Changing a nanobody against an HMA domain-containing protein

The target is an HMA domain-containing protein from Mesangiospermae: MKQKVVLKVAMNCEKCRSEALQVAAGQAGVDSVALDGKEKEKVVVIGDFDAVKLTNNLRKKVGATEILTLGKHN

The starting nanobody binder, numbered sequentially along its chain: EVQLVESGGGLVQPGGSLRLSCAASGFSFSDFNYIGWVRRAPGKGEELVARILPILGDTSYADSVKGRFTISADISKNTAYLQMNSLRVEDTAVYYCAKAPVPTEDNPYPPDYWGQGTLVTVSS

Folding the sequences together gives this model.
């Protein structure tokens, strides 16, 4: 079942935002990744992936990360 | 059925400490659910004092308790804790454990579940 997860990520630079997209896109089961928010502070991830693993990977490689919403995606 | 059972309340002098526990059943702390402590004091409304998302370890605190209270969770015991230090008379309240799922885009204010509460009295 596909899910859509919106995460807020501490990304202070363009390199940090690029790293976040790469980390999310490299996660097994991810179909799409996009930035969102006025300051591009959000990462939107759609697919059949492990949300806890993704969040921990973003925390490890990029910065402070929290899940804002998590739900089913059709 | 979701159940939340609070314990650890009692009478304590100002400056003292108490540790509250919230034993949960009907859901797992490895799910995407927030666990929080809400207090009701006489003549006042509800105040969310602390919140944790156990699967990820995220915490937040009301300004009134920052530096004095610590929320934690033990996933293996399905139990959350509130360590209350440097207690003040104004911390006197019934403390409720509450559970709510992480929001969805379609349901940003999901319903919460509450326990029966445990009374904390801070008095000399």
């Amino acid at each position: 079942m596909k899910q859509k997860v919106v995460l807020k990520v501490a990304m202070n630079c363009e390199k940090c935002r690029s790293e976040a997209l790469q980390v999310a896109a490299g996660q097994a089961g991810v179909d799409s990744v996009a930035l969102d928010g006025k300051e591009k502070e959000k990462v939107v991830v759609i697919g059949d992936f492990d949300a806890v693993k993704l969040t921990n990977n973003l925390r490890k490689k990029v910065g402070a990360t929290e899940i804002l919403t998590l739900g089913k995606h059709n | 059925e979701v159940q939340l059972v609070e314990s650890g309340g009692g009478l304590v002098q100002p400056g003292g400490s108490l540790r509250l526990s919230c034993a949960a059943s009907g859901f797992s702390f490895s799910d995407f659910n927030y666990i929080g402590w809400v207090r009701r004091a006489p003549g006042k409304g509800e105040e969310l004092v602390a919140r944790i998302l156990p699967i990820l370890g995220d915490t937040s605190y009301a300004d009134s308790v920052k530096g004095r209270f610590t929320i934690s969770a033990d996933i293996s015991k399905n139990t959350a804790y509130l360590q209350m230090n440097s207690l003040r008379v104004e911390d006197t309240a019934v403390y409720y454990c509450a559970k709510a799922p992480v929001p969805t885009e379609d349901n940003p204010y999901p319903p919460d579940y509450w326990g029966q509460g445990t009374l904390v009295t801070v008095s000399s």

Every structure and binding outcome here comes from computation, and none has been measured.

Step 1. Is the binder's N107E variant worth pursuing for binding?

Result: Yes, it is predicted to bind better, and it becomes the incumbent, the design on which further changes are made. Neither Asn nor Glu at this CDR3 position makes steady contact with the target, so the contacts do not explain the gain.

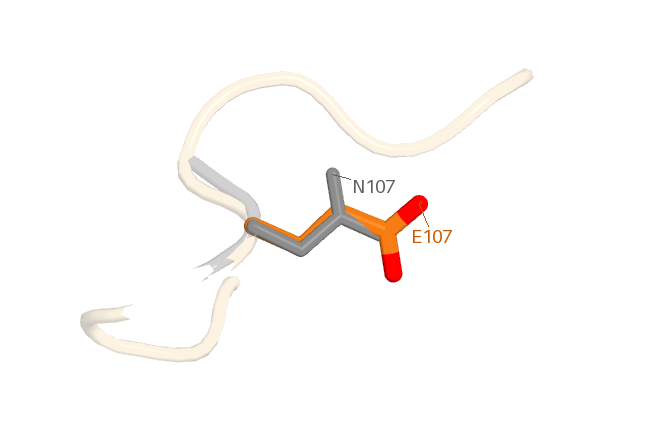
N107E, with the old side chain gray and the new one orange; target residues, otherwise blue, are too distant to draw. Dashes in these pictures mark polar contacts in a single prediction; only those that persist from model to model count as bonds in the text.

Step 2. Does N33D enhance binding to the target?

Result: No, predicted binding is about the same, and the incumbent stays. This CDR1 residue has no lasting target contact in either form. Binder Ile55 picks up packing against target Val52, without evident benefit.

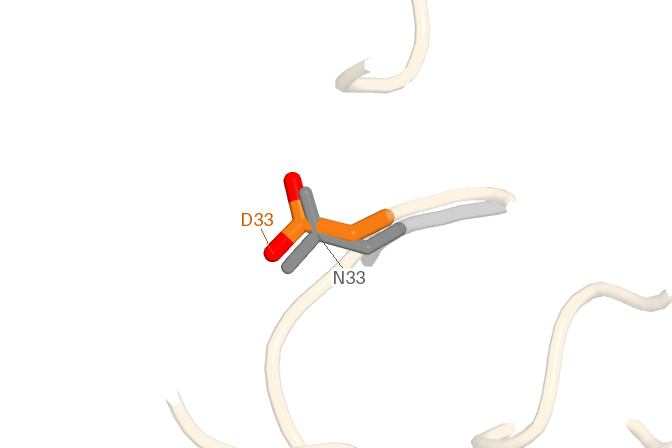
N33D, with no target residue near enough to draw.

Step 3. If you tried P103Y and T104L together, what would you anticipate?

Result: A large predicted decline. In the incumbent's CDR3, Pro103 forms a backbone-to-backbone hydrogen bond with target strand residue Leu70, while Thr104 grazes target Thr69, Leu70 and Gly71. The variant cannot be placed confidently. Losing proline's rigidity may unsettle the loop, but either change could be responsible.

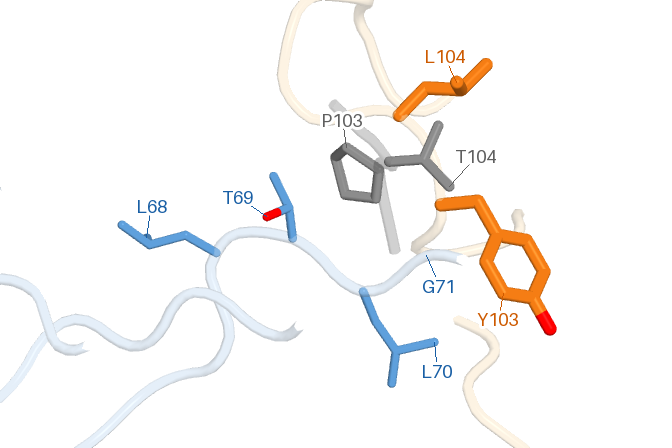
P103Y and T104L beside target Leu68, Thr69, Leu70 and Gly71.

Step 4. How would binding shift if the binder took on V102Y?

Result: It is predicted to weaken greatly. Val102 in CDR3 rests against target Thr69, and with Tyr no reliable binding arrangement emerges. The large ring may not fit against the strand.

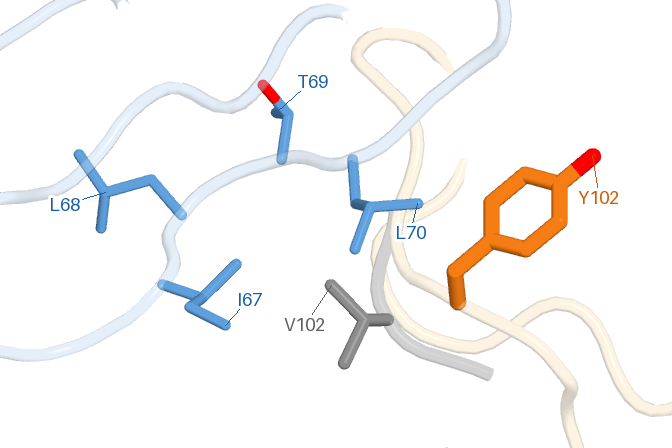
V102Y beside target Ile67, Leu68, Thr69 and Leu70.

Step 5. How do D58G and T104V together alter the interaction?

Result: The modelled interaction is sharply diminished. Gly removes the salt bridge from CDR2 Asp58 to target Arg59, while Val replaces a Thr that only brushes the strand. The variant's placement is uncertain. The lost bridge seems the likelier cause, though this step cannot separate the two.

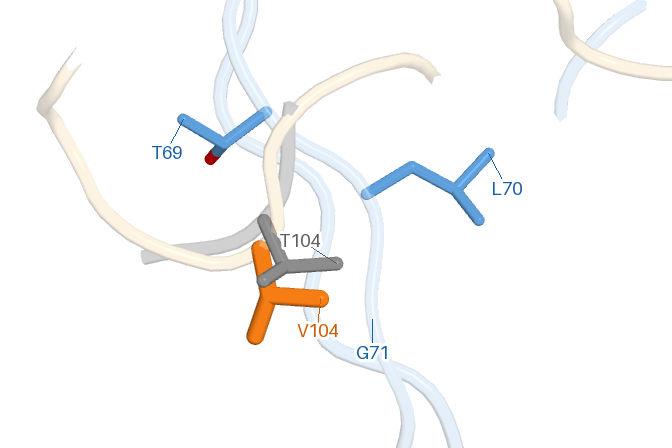
The T104V change beside target Thr69, Leu70 and Gly71.

Step 6. Is D58L a gain, a loss or neutral for binding?

Result: A large predicted loss. Leu cannot replace the binder's charge pairing with target Arg59, and no convincing complex is found. A hydrophobic side chain probably suits this polar spot poorly.

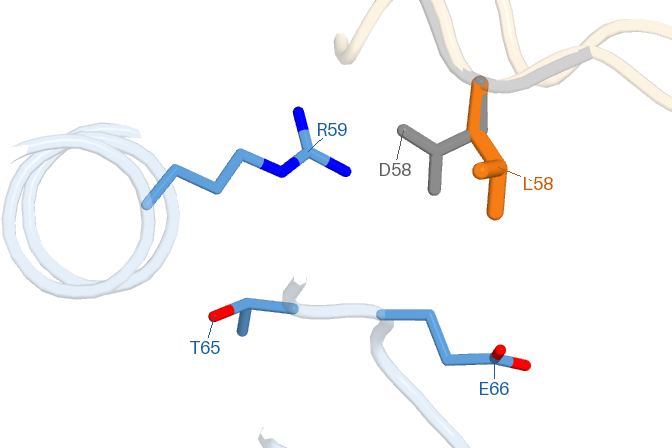
D58L laid onto the incumbent's pose, near target Arg59, Thr65 and Glu66.

Step 7. Is the variant with D58Q and E105D worth pursuing?

Result: Yes, it is expected to bind better, and both changes enter the incumbent. Binder residue 58 gives up its salt bridge to target Arg59. As Gln, it lies against target Glu66 and Ile67 and hydrogen-bonds to the Ile67 backbone, plausibly because it reaches farther than Asp and can donate a hydrogen bond.

In CDR3, the shorter Asp105 loses Glu's packing and salt bridge with target Lys4 and only skims target Thr69. Binder Thr104 also settles against target Gly71. Neither change can take sole credit from this comparison.

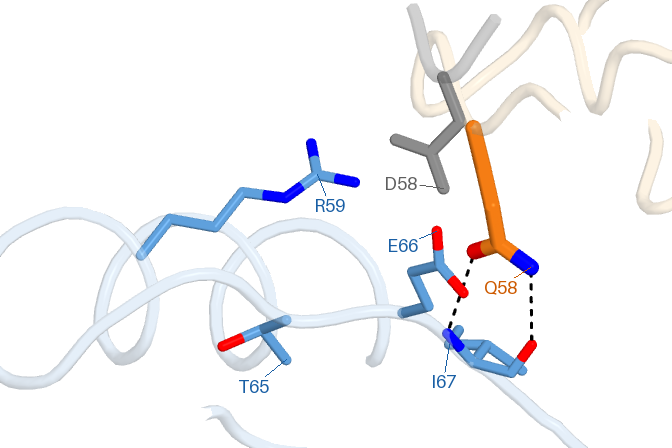
The D58Q change beside target Arg59, Thr65, Glu66 and Ile67.

Step 8. Does V102L enhance binding?

Result: Yes, it enhances predicted binding and is carried forward. Binder Leu102 keeps the contact with target Thr69 and also reaches target Ile67. One extra carbon seems to extend hydrophobic packing without the bulk of Tyr.

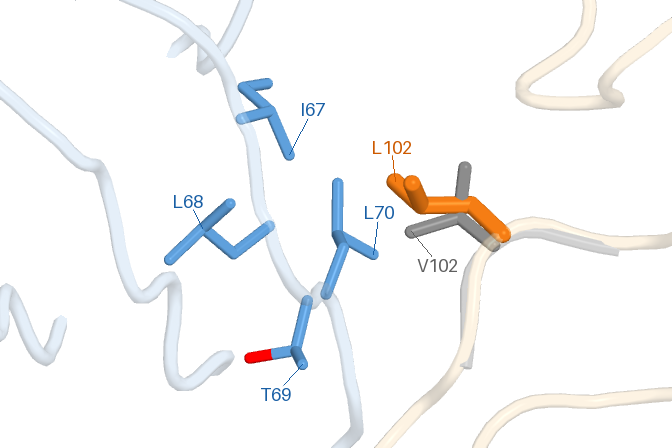
V102L beside target Ile67, Leu68, Thr69 and Leu70.

Step 9. What would you anticipate from L56F?

Result: A decline in computed binding. Leu56 in CDR2 nestles against target Ile67 and the helical residues Val52 and Thr55, and makes a backbone hydrogen bond to target Arg59. Phe keeps all these and adds target Ala51. However, binder Phe32 loses its packing on target Val52 and Ile67, and binder Leu102 loses target Thr69. The ring appears to gain its contact at its neighbours' expense.

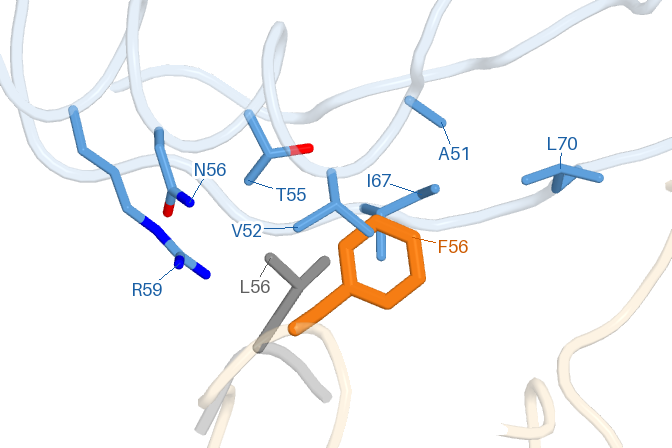
L56F among target Ala51, Val52, Thr55, Arg59 and Ile67.

Step 10. How would binding shift with T104N?

Result: It is expected to stay about level, so the incumbent keeps Thr. The binder's packing on target Gly71 gives way to glancing contact with Thr69, Leu70 and Gly71, which suggests that this packing contributes little.

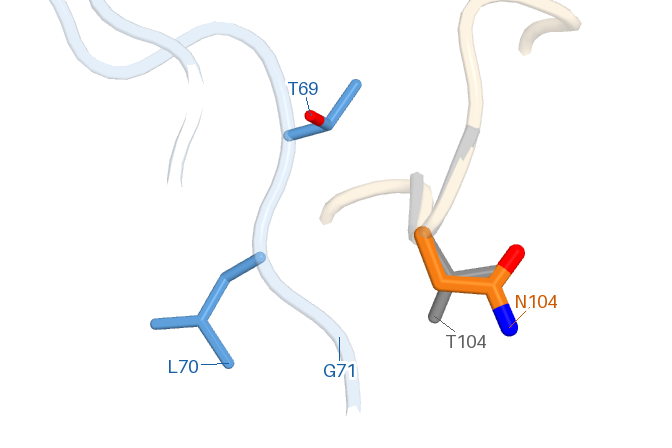
T104N beside target Thr69, Leu70 and Gly71.

Step 11. How does P103M alter the interaction?

Result: The predicted interaction is greatly diminished. Binder Met103 hardly meets target Leu70, and the backbone hydrogen bond is gone. Binder Leu102 also loses target Thr69, and new packing between binder Leu56 and target Arg59 does not compensate. Proline probably holds the loop in the shape needed to pair with the strand.

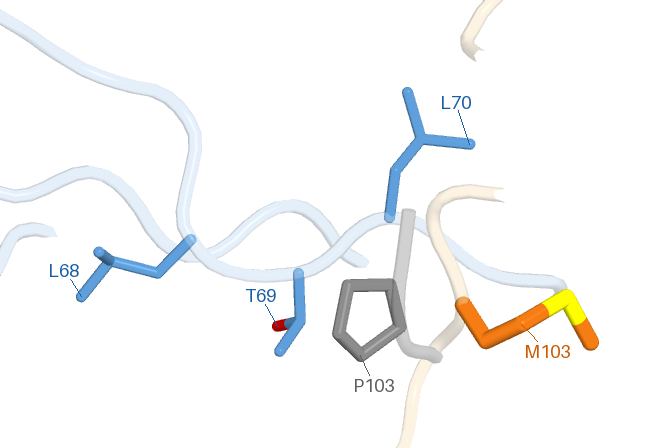
P103M beside target Leu68, Thr69 and Leu70.

Step 12. Is L56H a gain, a loss or neutral?

Result: A heavy loss in predicted binding. Binder Leu56 packs against target Val52, Thr55 and Ile67, whereas the His variant has no dependable placement. A polar ring is probably a poor match for this largely hydrophobic patch.

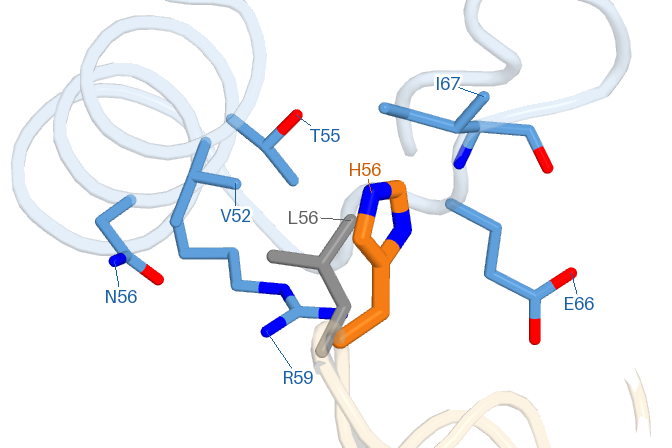
L56H laid onto the incumbent's pose, near target Val52, Thr55, Arg59 and Ile67.

Step 13. Is L102G worth pursuing for binding?

Result: No, it is predicted to bind far worse. Gly removes the binder side chain that spans target Ile67 and Thr69, and the complex becomes uncertain. Added flexibility in CDR3 may compound the lost packing.

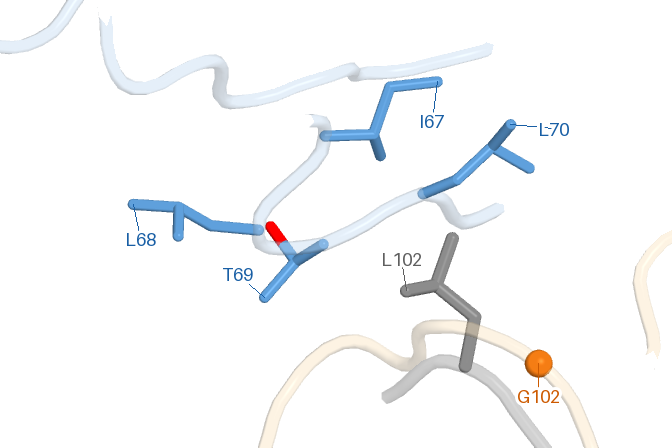
L102G beside target Ile67, Leu68, Thr69 and Leu70.

Step 14. Does L56W enhance binding?

Result: No, it sharply reduces modelled binding. No trustworthy fit is found with Trp in the place that binder Leu56 occupies between target Val52, Thr55 and Ile67. Together with Phe and His, this suggests that the site disfavors rings, even hydrophobic ones.

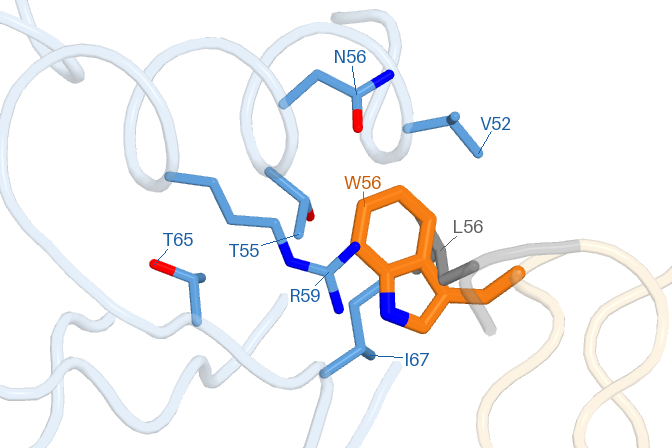
L56W among target Val52, Thr55, Asn56, Arg59 and Ile67.

Step 15. If you tried D106Q, what would you anticipate?

Result: Essentially no change in predicted binding, and the incumbent stands. This CDR3 residue only grazes target Thr69 in either form, so its charge seems unimportant. Binder Ile55 again gains contact with target Val52 to no clear effect.

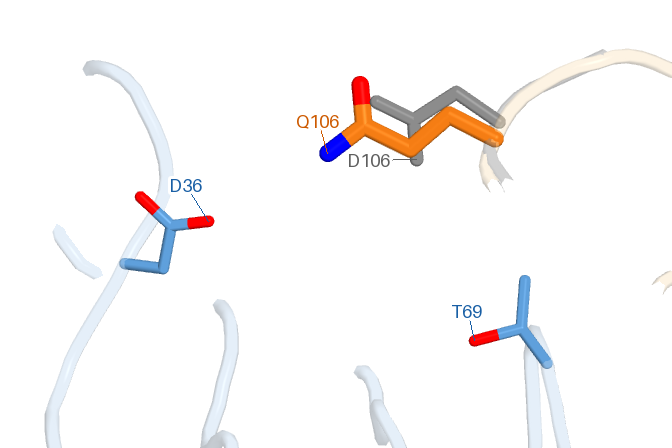
D106Q near target Asp36 and Thr69.

Step 16. How would binding shift with T104V alone?

Result: It is predicted to hold steady, and the change is not kept. Binder Val104 sits against target Gly71 just as the similarly shaped Thr does, so the hydroxyl looks dispensable. This points to D58G as the problem in step 5, although the incumbent differs between the two steps.

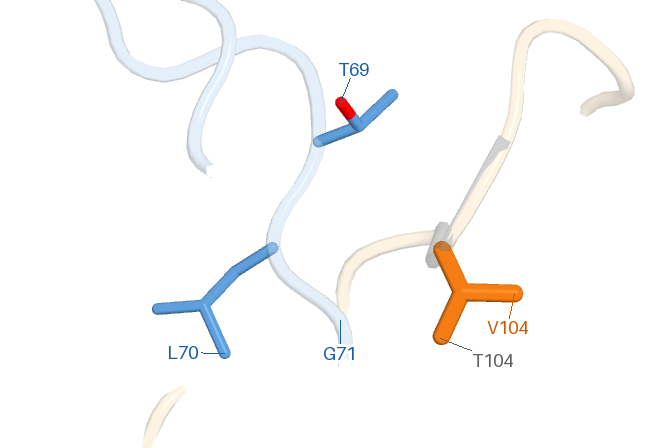
T104V beside target Thr69, Leu70 and Gly71.

Step 17. How does Q58V alter the interaction?

Result: The computed interaction is much diminished. Binder Gln58 lies against target Glu66 and hydrogen-bonds to the backbone of target Ile67, while the Val variant cannot be positioned with confidence. Val likely lacks both the reach and the polar group needed here.

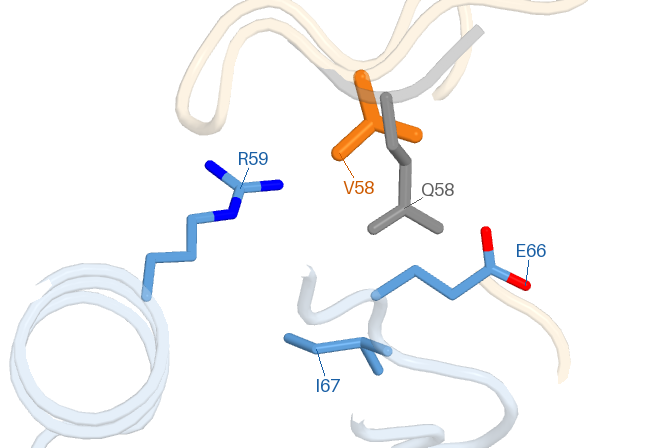
Q58V beside target Arg59, Glu66 and Ile67.

Step 18. Is Q58D a gain, a loss or neutral?

Result: A large predicted loss. Binder Asp58 restores the salt bridge with target Arg59 but gives up Gln's strand contacts. Binder Leu102 and Thr104 also lose their packing on target Thr69 and Gly71, respectively. This reversal isolates position 58 and supports Gln as the useful change in step 7, perhaps because it helps seat the binder along the strand.

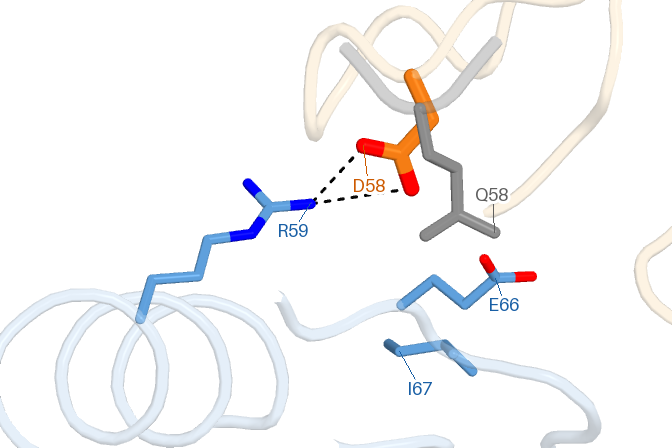
Q58D beside target Arg59, Glu66 and Ile67.

Step 19. Is the variant with F32Y and L56R worth pursuing?

Result: No, it is expected to bind far worse. Phe32 in CDR1 covers target Val52, Ile67 and Leu70, sharing the first two with binder Leu56. The variant yields no credible complex. Adding a hydroxyl and a positive charge to this hydrophobic patch, near target Arg59, is probably costly, but the blame cannot be divided.

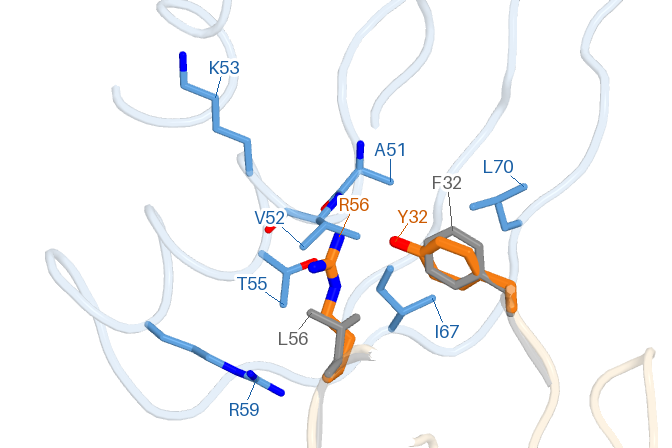
F32Y and L56R laid onto the incumbent's pose, near target Val52, Thr55, Arg59, Ile67 and Leu70.

The best design is the incumbent from step 8, carrying D58Q, V102L, E105D and N107E. It is predicted to bind far better than the starting nanobody, with moderate confidence in the modelled interface.

Its sequence: EVQLVESGGGLVQPGGSLRLSCAASGFSFSDFNYIGWVRRAPGKGEELVARILPILGQTSYADSVKGRFTISADISKNTAYLQMNSLRVEDTAVYYCAKAPLPTDDEPYPPDYWGQGTLVTVSS

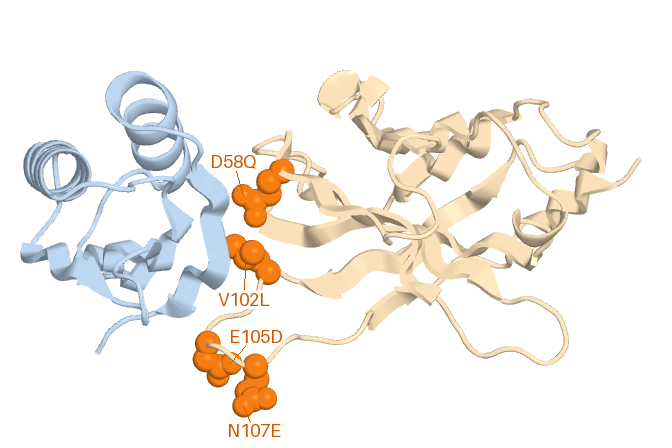
The whole final complex, with the target pale blue, the binder pale orange and side chains that differ from the start as orange spheres.

The predictions favor a binder that covers the target's hydrophobic patch around Val52, Ile67 and Leu70 and hydrogen-bonds to the strand backbone. Binder Phe32 and Leu56 cover the patch. Leu is preferred to every ring tried at 56, while Phe32 is never varied alone. Along the strand, the predictions favor a long, neutral hydrogen-bonding Gln at binder position 58, a medium-sized aliphatic Leu at 102 and a rigid Pro at 103. Glu is favored at 107 for reasons the contacts leave open, and positions 33, 104 and 106 tolerate the single changes tried.

The predictions argue against rings at binder position 56, Asp or hydrophobic side chains at 58, Tyr or Gly at 102, and replacing Pro103. On this target, an added contact or salt bridge appears to be a poor trade when it disturbs the packing around it.